Redesigning a nanobody against the TcpP carrier domain

The starting design was a 122-residue nanobody directed at the carrier domain of TcpP, a nonribosomal peptide synthetase from Claviceps purpurea.

Target sequence: ATADTKLSALMNTMSEALTIPAQMIRPELSFTDVGGNSLLAIKMLSALRQKGLSLSMSSLFLLPTISEISNHIIEFD

Starting nanobody: EVQLVESGGGLVQPGGSLTLSCAASGSVPRIIIMAWYRQAPGKKRELVAGIFRSGSTYYMDSVKGRFTISRDNAKNSVYLQMNSLRAEDTAVYYCAAIARDSEDQLPFYLYWGQGTLVTVSS

Predicted starting complex, target first:
Amino acid sequence: ATADTKLSALMNTMSEALTIPAQMIRPELSFTDVGGNSLLAIKMLSALRQKGLSLSMSSLFLLPTISEISNHIIEFD
Amino acid sequence: EVQLVESGGGLVQPGGSLTLSCAASGSVPRIIIMAWYRQAPGKKRELVAGIFRSGSTYYMDSVKGRFTISRDNAKNSVYLQMNSLRAEDTAVYYCAAIARDSEDQLPFYLYWGQGTLVTVSS
């Protein structure tokens, strides 16, 4: 998938899994900016896996933006 | 359980200003997002502005630069400063909150206020 596809998948998953209005999720925000925590991270990673996408826990918390986090998503098939 | 009470609506001339306020009361869980929506007659409800507990904000394009959202996490209150008001801003404005029972608990809950009317005379 392209970089835009990974970003869109991450943002959609955040909206669905964390109950965030889609318009409020912006690429420059961090996971913690949108209210993310350890429990929600587990839910996020599980939801991504259901879509065939892998991401580390450390990427969610250590990278400064959703855009940068999306660059670390790995597709598996 | 949680009540959202809006205030500050009213009649104002074009170019005028209003400040909307919304306070959450009752057994108030941890509120992650507070937001303002509006609905004009015959139109769908639209998200006007929102603010995360972290302070990060969102504004719809037509209100950027004119509206400012802020929150007081200790009071579970959100404010919308509306400047340079236009006729198209006429609507019922609704406060909304997205919250959870505790910091680590699911599910999230969505709460709505009853609405406050803003009329901008043309």

Residues are numbered sequentially along each chain, not by an antibody scheme. Every structure here was modelled, and every effect on binding was predicted by scoring those models, with nothing measured.

All three binding loops met a target surface made of loops and parts of helices. Ile33 in CDR1 and Phe52 in CDR2 shared a hydrophobic patch around target Ile20 and Met24, flanked by binder Leu47, Tyr58 and Ile98. Binder Ser54 hydrogen-bonded to the backbone of target Asp33, while CDR3 reached across target Leu18, Thr19, Asn37, Leu39, Leu40 and Lys43. Each mutant was made from, and compared with, the best nanobody so far, called the working design.

1. Gly50Asp + Asp104Asn + Phe108Met changed a glycine that grazed target Met24, an aspartate against target Leu39 and a ring resting on target Leu18 and Thr19. The mutant was expected to be a weaker binder and was dropped. It could not be placed reliably on the target. A charge beside the hydrophobic patch may have been costly, but the three effects could not be separated.

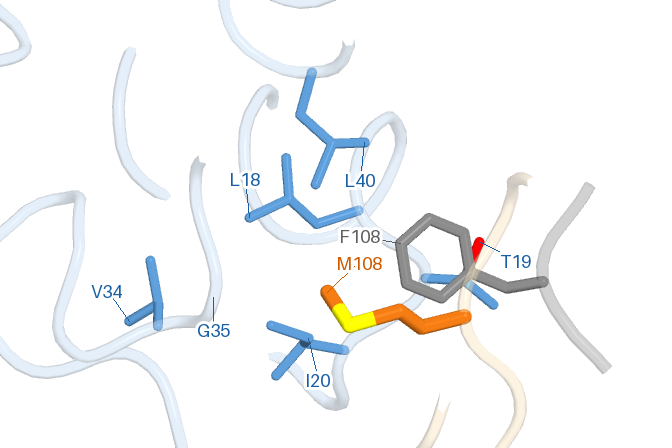
Phe108Met near target Leu18, Thr19 and Leu40, with the old side chain gray, the new one orange and target residues blue. Only one of the repeated predictions is pictured each time, with dashes for its possible hydrogen bonds; the text follows the consensus of the predictions, so the two can differ.

2. In Phe52Trp + Arg100Pro + Phe108Met, the same methionine came with different partners. Phe52 had covered target Ile20, Met24, Leu29 and Val34, and Arg100 had brushed target Gly35, Asn37 and Leu40. This combination was inferior by the score. No dependable pose emerged, so crowding by tryptophan and loop strain from proline remained only possibilities.

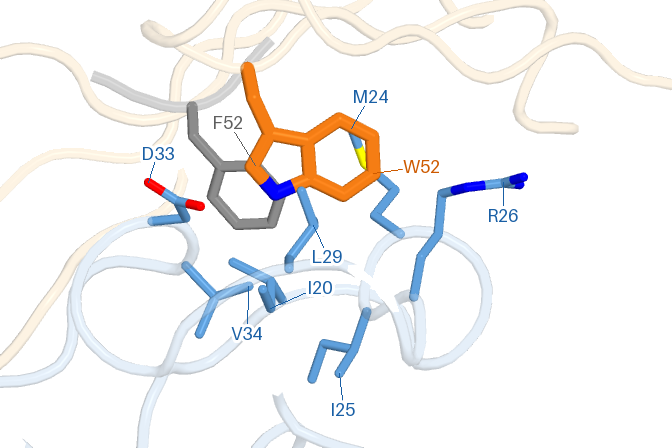
Phe52Trp among target Ile20, Met24, Leu29 and Val34.

3. Glu103Lys + Leu106Ile altered CDR3, where the backbone of Glu103 had hydrogen-bonded to target Asn37 and Leu106 had lain against target Leu40 and Lys43. Weaker binding was predicted, and the starting design stayed. The new contacts were uncertain, although reversing a charge in a loop near target Lys43 could have been unfavorable.

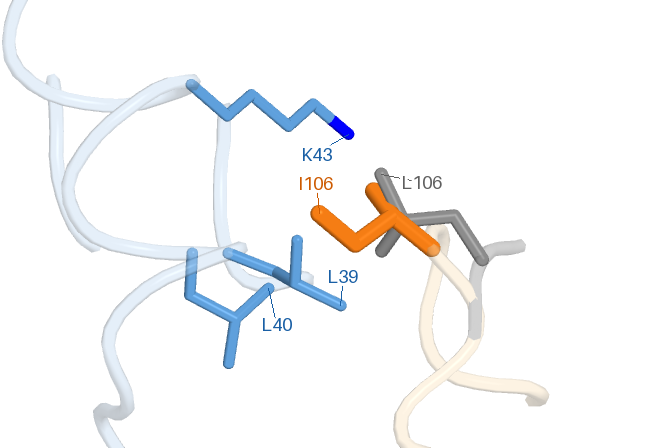
Leu106Ile beside target Leu39, Leu40 and Lys43.

4. Ile33Leu moved a single branch in the side chain that touched target Ile20 and Met24. By the score, the mutant was inferior, and its placement was unreliable. Since the two residues have the same size and similar hydrophobicity, this lone replacement suggested that shape mattered at the patch.

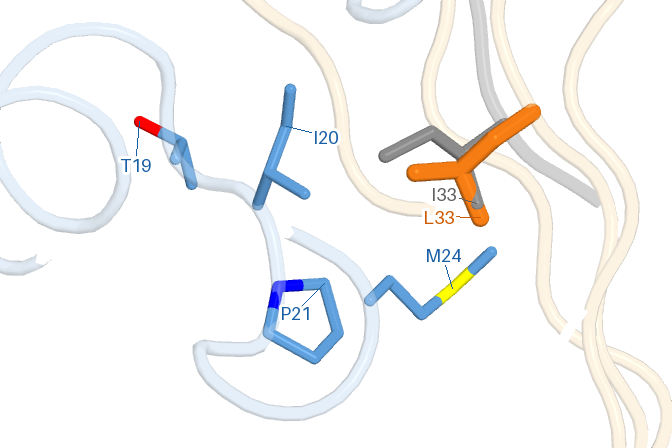
Ile33Leu beside target Ile20, Pro21 and Met24.

5. Phe108Arg exchanged the ring on target Leu18 and Thr19 for a long, charged side chain. The mutant was expected to be a stronger binder and became the working design. Arginine kept both contacts and added a hydrogen bond to the backbone of target Leu18. It probably suited this spot because it offered hydrocarbon for packing together with hydrogen-bond donors that a phenyl ring lacks.

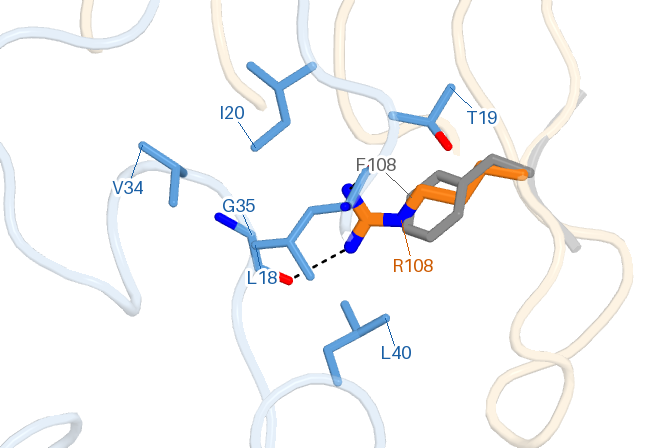
Phe108Arg near target Leu18, Thr19 and Gly35.

6. Phe52Leu + Glu103Asn + Arg108Trp replaced the ring on the hydrophobic patch, a glutamate now only skimming target Asn37, and the arginine bonded to target Leu18. The result was far inferior by the score, with no trustworthy pose. Reduced coverage of the patch and loss of the arginine's hydrogen bond were both plausible causes.

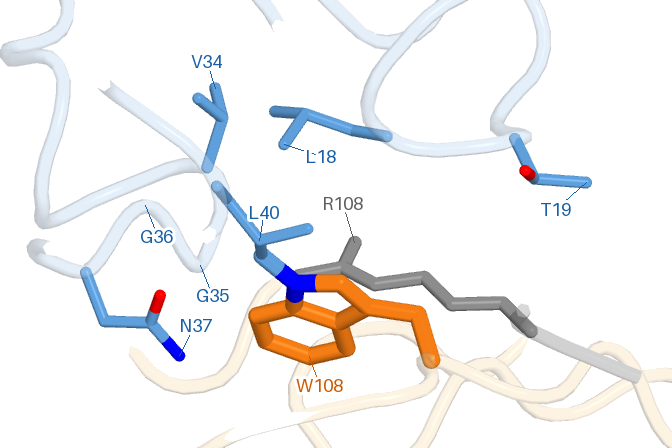
Arg108Trp near target Leu18, Thr19, Gly35 and Leu40.

7. Ser56Arg + Tyr58Phe changed CDR2, where Ser56 had scarcely reached target Leu29 and Asp33, and Tyr58 had rested on target Gln23 and Met24. Stronger binding was expected, and both replacements were carried forward. Arg56 lay against target Leu29 and formed a salt bridge with target Asp33, while Phe58 met target Met24 and Arg26. Binder Tyr37 and Ile98 also gained contact with target Met24, although Phe52 left target Ile20 and Thr57 lost a backbone hydrogen bond to target Arg26. The salt bridge was an attractive explanation, but Arg56 was never introduced alone.

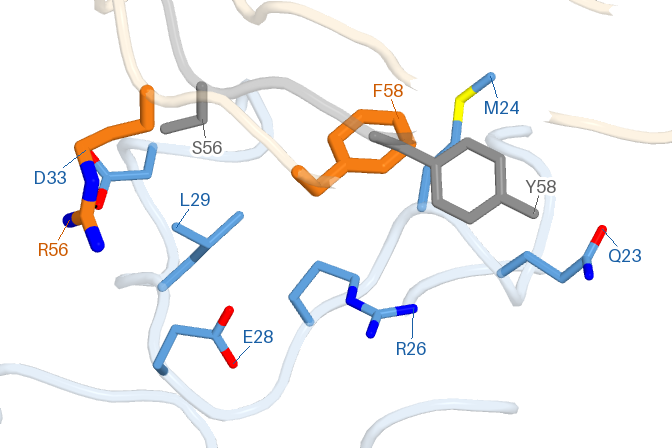
Ser56Arg + Tyr58Phe with target Met24, Arg26, Leu29 and Asp33.

8. Leu106Ala + Leu110Thr shortened two leucines. The first had touched target Leu18, Leu40 and Lys43, and the second had no lasting contact. The pair proved superior by the score and was kept. Neither new residue held onto the target, but binder Ser54 regained its hydrogen bond to the backbone of target Asp33, and Gln105 settled against target Lys43. The benefit may therefore have been indirect, through adjustment of the loops.

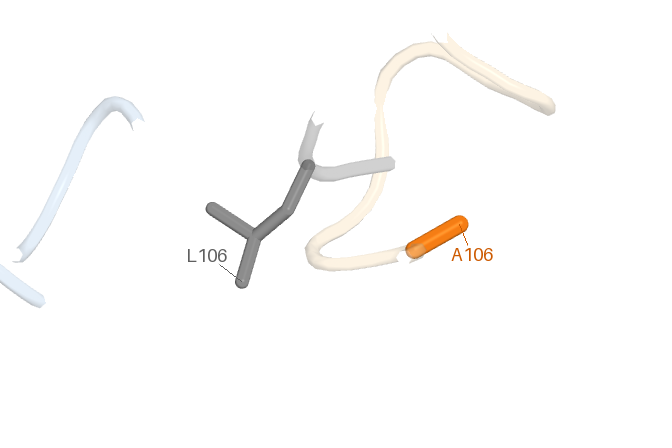
Leu106Ala, with the old binder laid onto the new pose and no target residue close enough to draw.

9. Phe58Tyr + Gln105Leu + Pro107Arg involved the ring on target Met24 and Arg26, a glutamine hydrogen-bonded to target Lys43, and a proline without steady contact. This mutant was expected to be a weaker binder and was set aside. In a shifted pose, Tyr58 met target Gln23 and Met24, Leu105 met target Leu39, and Arg107 found no stable partner. Binder Tyr37, Leu47 and Ile98 all lost target Met24, which perhaps outweighed the contacts gained elsewhere.

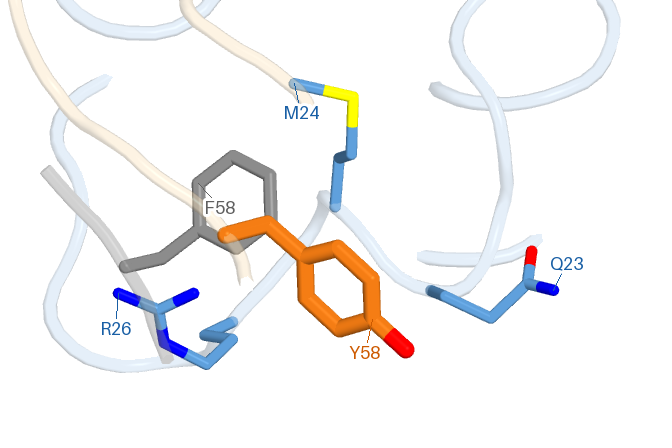
Phe58Tyr beside target Gln23, Met24 and Arg26.

10. Arg30Ser + Phe58Tyr + Pro107Arg again changed the ring on target Met24 and Arg26, along with two residues lacking steady contacts. It was inferior by the score. The pose moved, Tyr58 lay on target Gln23 and Met24, and Ser30 and Arg107 stayed unengaged. Despite new CDR3 contacts, some packing on target Met24 and Lys43 was lost, and binder Lys64 approached the similarly charged target Arg26. This mutant shared two replacements with the previous one, so neither could be blamed alone.

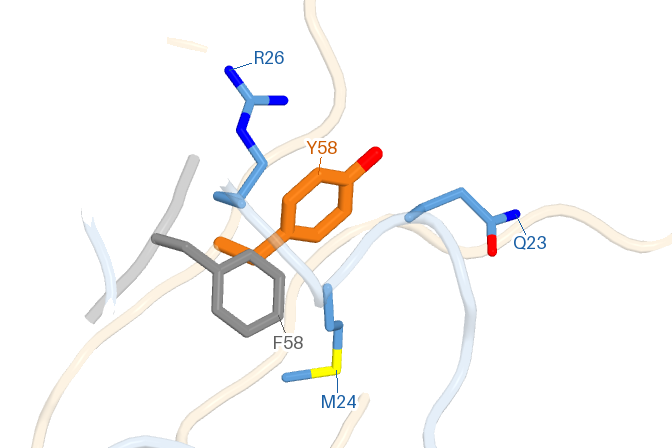
Phe58Tyr with target Gln23, Met24 and Arg26 around it.

11. Ile32Asn put a polar amide in place of a CDR1 side chain that only grazed target Ile20. Predicted binding was about the same, and the replacement was not adopted. Asn32 made no persistent contact, and binder Gln105 lost its packing on target Lys43. The isoleucine had apparently contributed little in this pose.

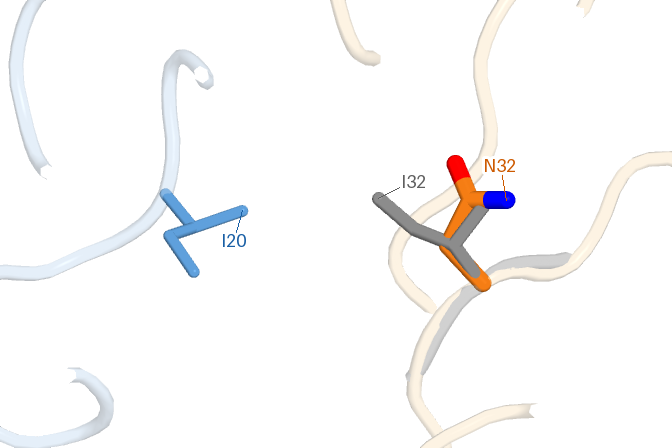
Ile32Asn near target Ile20.

12. Ile32Asn + Phe58Tyr + Gln105Leu combined replacements seen before. Ile32 had skimmed target Ile20, Phe58 had covered target Met24 and Arg26, and Gln105 had bonded to target Lys43. Together they were superior by the score and gave the new working design. The pose shifted, and Asn32 hydrogen-bonded to the backbone of target Val34. Tyr58 rested on target Gln23 and Met24, Leu105 merely brushed target Lys43, and Phe52 traded target Leu29 for Ile20. Since Asn32 alone had been neutral, its bond probably depended on the pose that came with its companions.

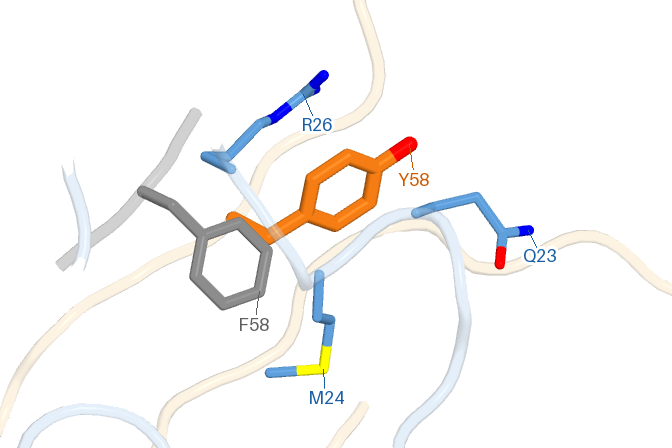
Phe58Tyr next to target Gln23, Met24 and Arg26.

13. Val28Ile slightly enlarged a CDR1 residue that had no regular contact with the target. The score was essentially unchanged, so valine stayed. Isoleucine also remained out of contact, as might be expected for a conservative change outside the interface.

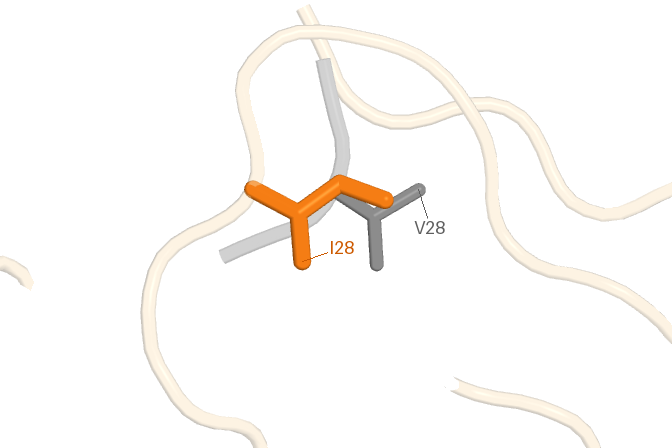
Val28Ile, with no target residue near enough to be shown.

14. Phe52Pro + Ala106Val replaced the ring on target Ile20, Met24 and Val34 and an alanine with no steady partner. The mutant was expected to be a far weaker binder and could not be positioned with confidence. Proline offers much less packing surface than phenylalanine and restricts the backbone, making it the likelier cause, though valine could have contributed.

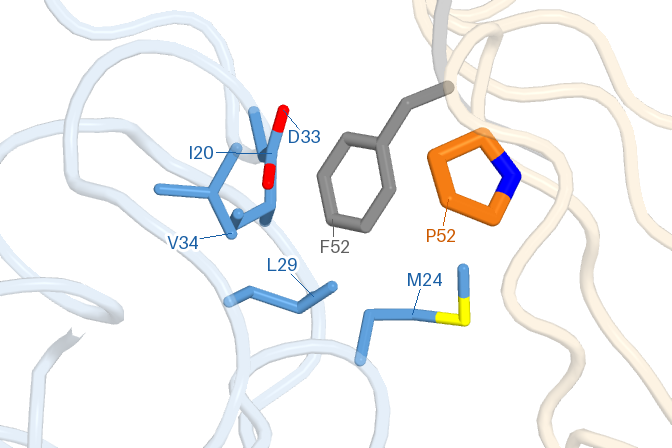
Phe52Pro among target Ile20, Met24 and Val34.

15. Ile33Tyr + Tyr59Val + Tyr109Ile changed the isoleucine on target Ile20 and Met24 and two tyrosines without lasting target contacts. By the score, it was far inferior. Tyr33 kept both partners and added target Pro21, which binder Ile98 lost, while Val59 and Ile109 remained unengaged. These modest contact changes did not explain so large a decline.

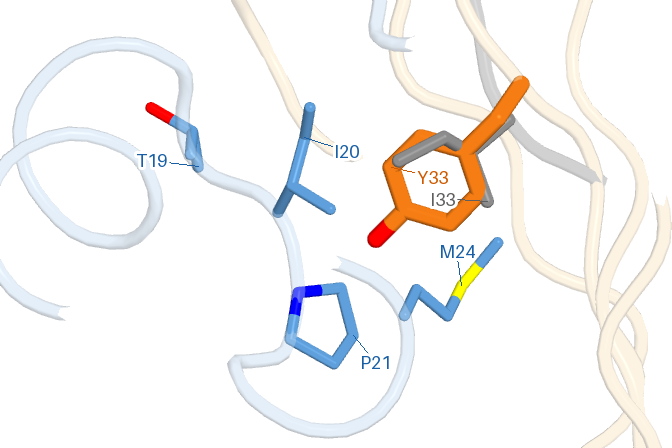
Ile33Tyr beside target Ile20, Pro21 and Met24.

16. Arg100Leu + Ser102Pro + Ala106Gln altered three CDR3 residues, of which only Arg100 had a steady contact, on target Leu40. A stronger binder was predicted, and all three were retained. Leu100 and Pro102 had no stable partners, and Gln106 lightly touched target Leu39, Leu40 and Lys43. As the pose shifted, however, binder Pro107 settled on target Leu18 and Thr19 and made a backbone hydrogen bond to the latter, which Arg108 had left. The replacements probably acted by changing how the loop was presented.

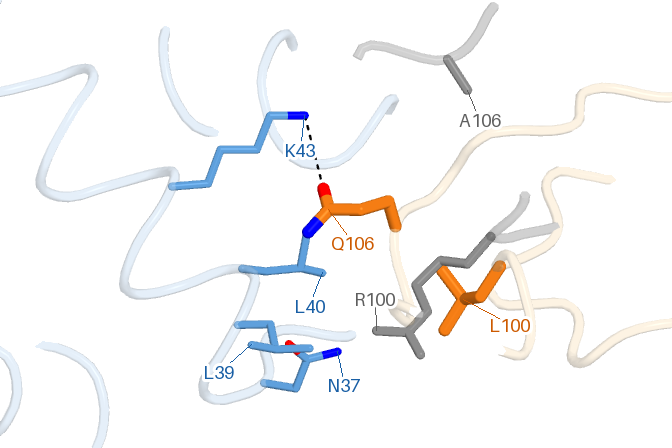
Arg100Leu + Ala106Gln near target Asn37, Leu39, Leu40 and Lys43.

17. Ile33Trp + Phe52Val + Pro107His changed the two residues sharing target Ile20 and Met24, plus the proline on target Leu18, Thr19 and Leu40. Far weaker binding was expected, and the working design stood. No reliable pose was available, but reshaping both contact areas at once probably spoiled their fit.

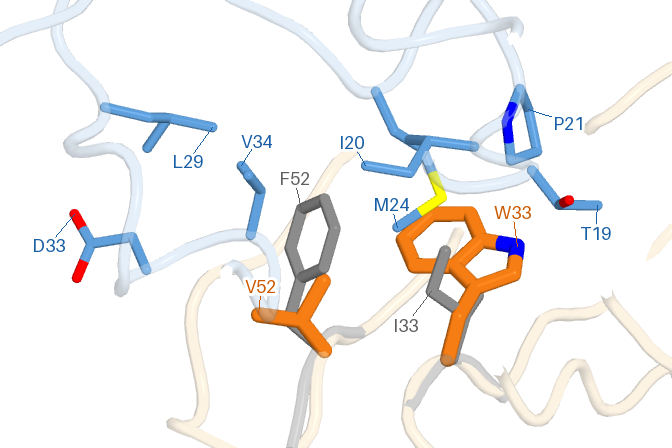
Ile33Trp + Phe52Val near target Ile20, Met24 and Val34, with the mutant laid onto the earlier design's pose.

18. Ile33Met + Gly50Ile replaced the isoleucine on target Ile20 and Met24 and the glycine just within reach of target Met24. The mutant was far inferior by the score and was discarded. Its contacts could not be assigned with confidence. Flexible methionine may have fitted less well, and a side chain at binder position 50 may have crowded the patch.

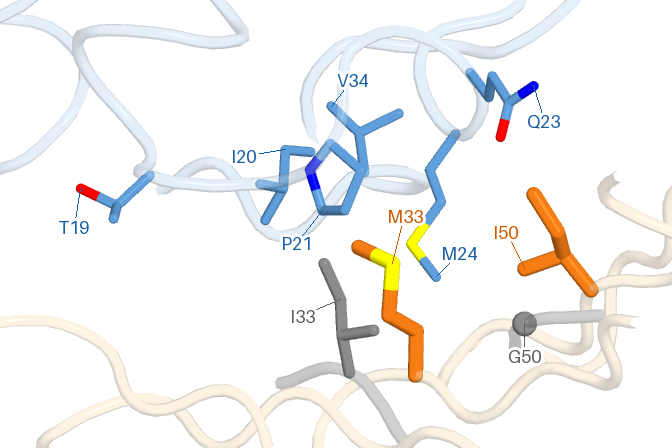
Ile33Met + Gly50Ile near target Ile20, Pro21, Gln23 and Met24.

The best design overall was mutant 16, which had a confidently modelled interface and was expected to be a far stronger binder than the start. It carried Ile32Asn + Ser56Arg + Arg100Leu + Ser102Pro + Gln105Leu + Leu106Gln + Phe108Arg + Leu110Thr, with position 58 back at tyrosine.

Final nanobody: EVQLVESGGGLVQPGGSLTLSCAASGSVPRINIMAWYRQAPGKKRELVAGIFRSGRTYYMDSVKGRFTISRDNAKNSVYLQMNSLRAEDTAVYYCAAIALDPEDLQPRYTYWGQGTLVTVSS

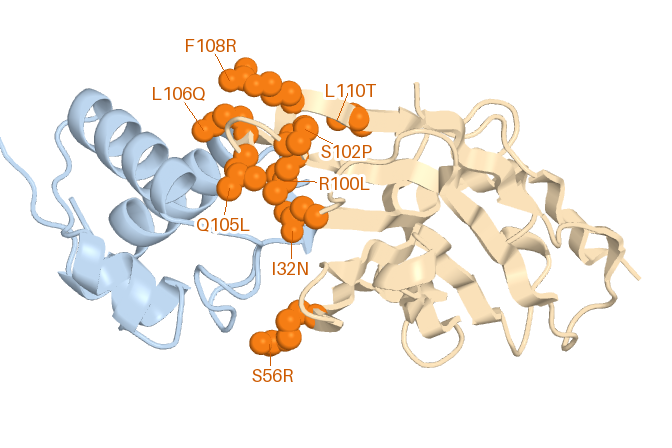
The whole final complex, with the target pale blue, the binder pale orange and side chains that differ from the start as orange spheres.

The predictions favored a closely fitted hydrophobic cover for target Ile20, Met24 and Val34, supplied by a branched isoleucine at binder position 33 and a phenyl ring at 52. Beside them, binder Leu47 and an aromatic residue at 58 covered target Gln23 and Met24. Around this core, the favored designs added polar contacts: Asn32 to the backbone of target Val34, Ser54 to the backbone of target Asp33, the Thr57 backbone to target Arg26, and a long, positive Arg56 paired with target Asp33, despite the nearby positive charge of target Arg26.

In CDR3, the final model placed Pro107 on target Leu18, Thr19 and Leu40, with Ile98 also on target Thr19. Arginine was preferred to phenylalanine at binder position 108, although it was no longer a principal contact at the end. Several other accepted changes in this loop made little contact and seemed to act through its position.

The predictions argued against replacing binder Ile33, Phe52 or Pro107, or adding a side chain at Gly50. Every mutant that did so was inferior by the score, although only Ile33Leu isolated the effect, so the other warnings rested on combined replacements.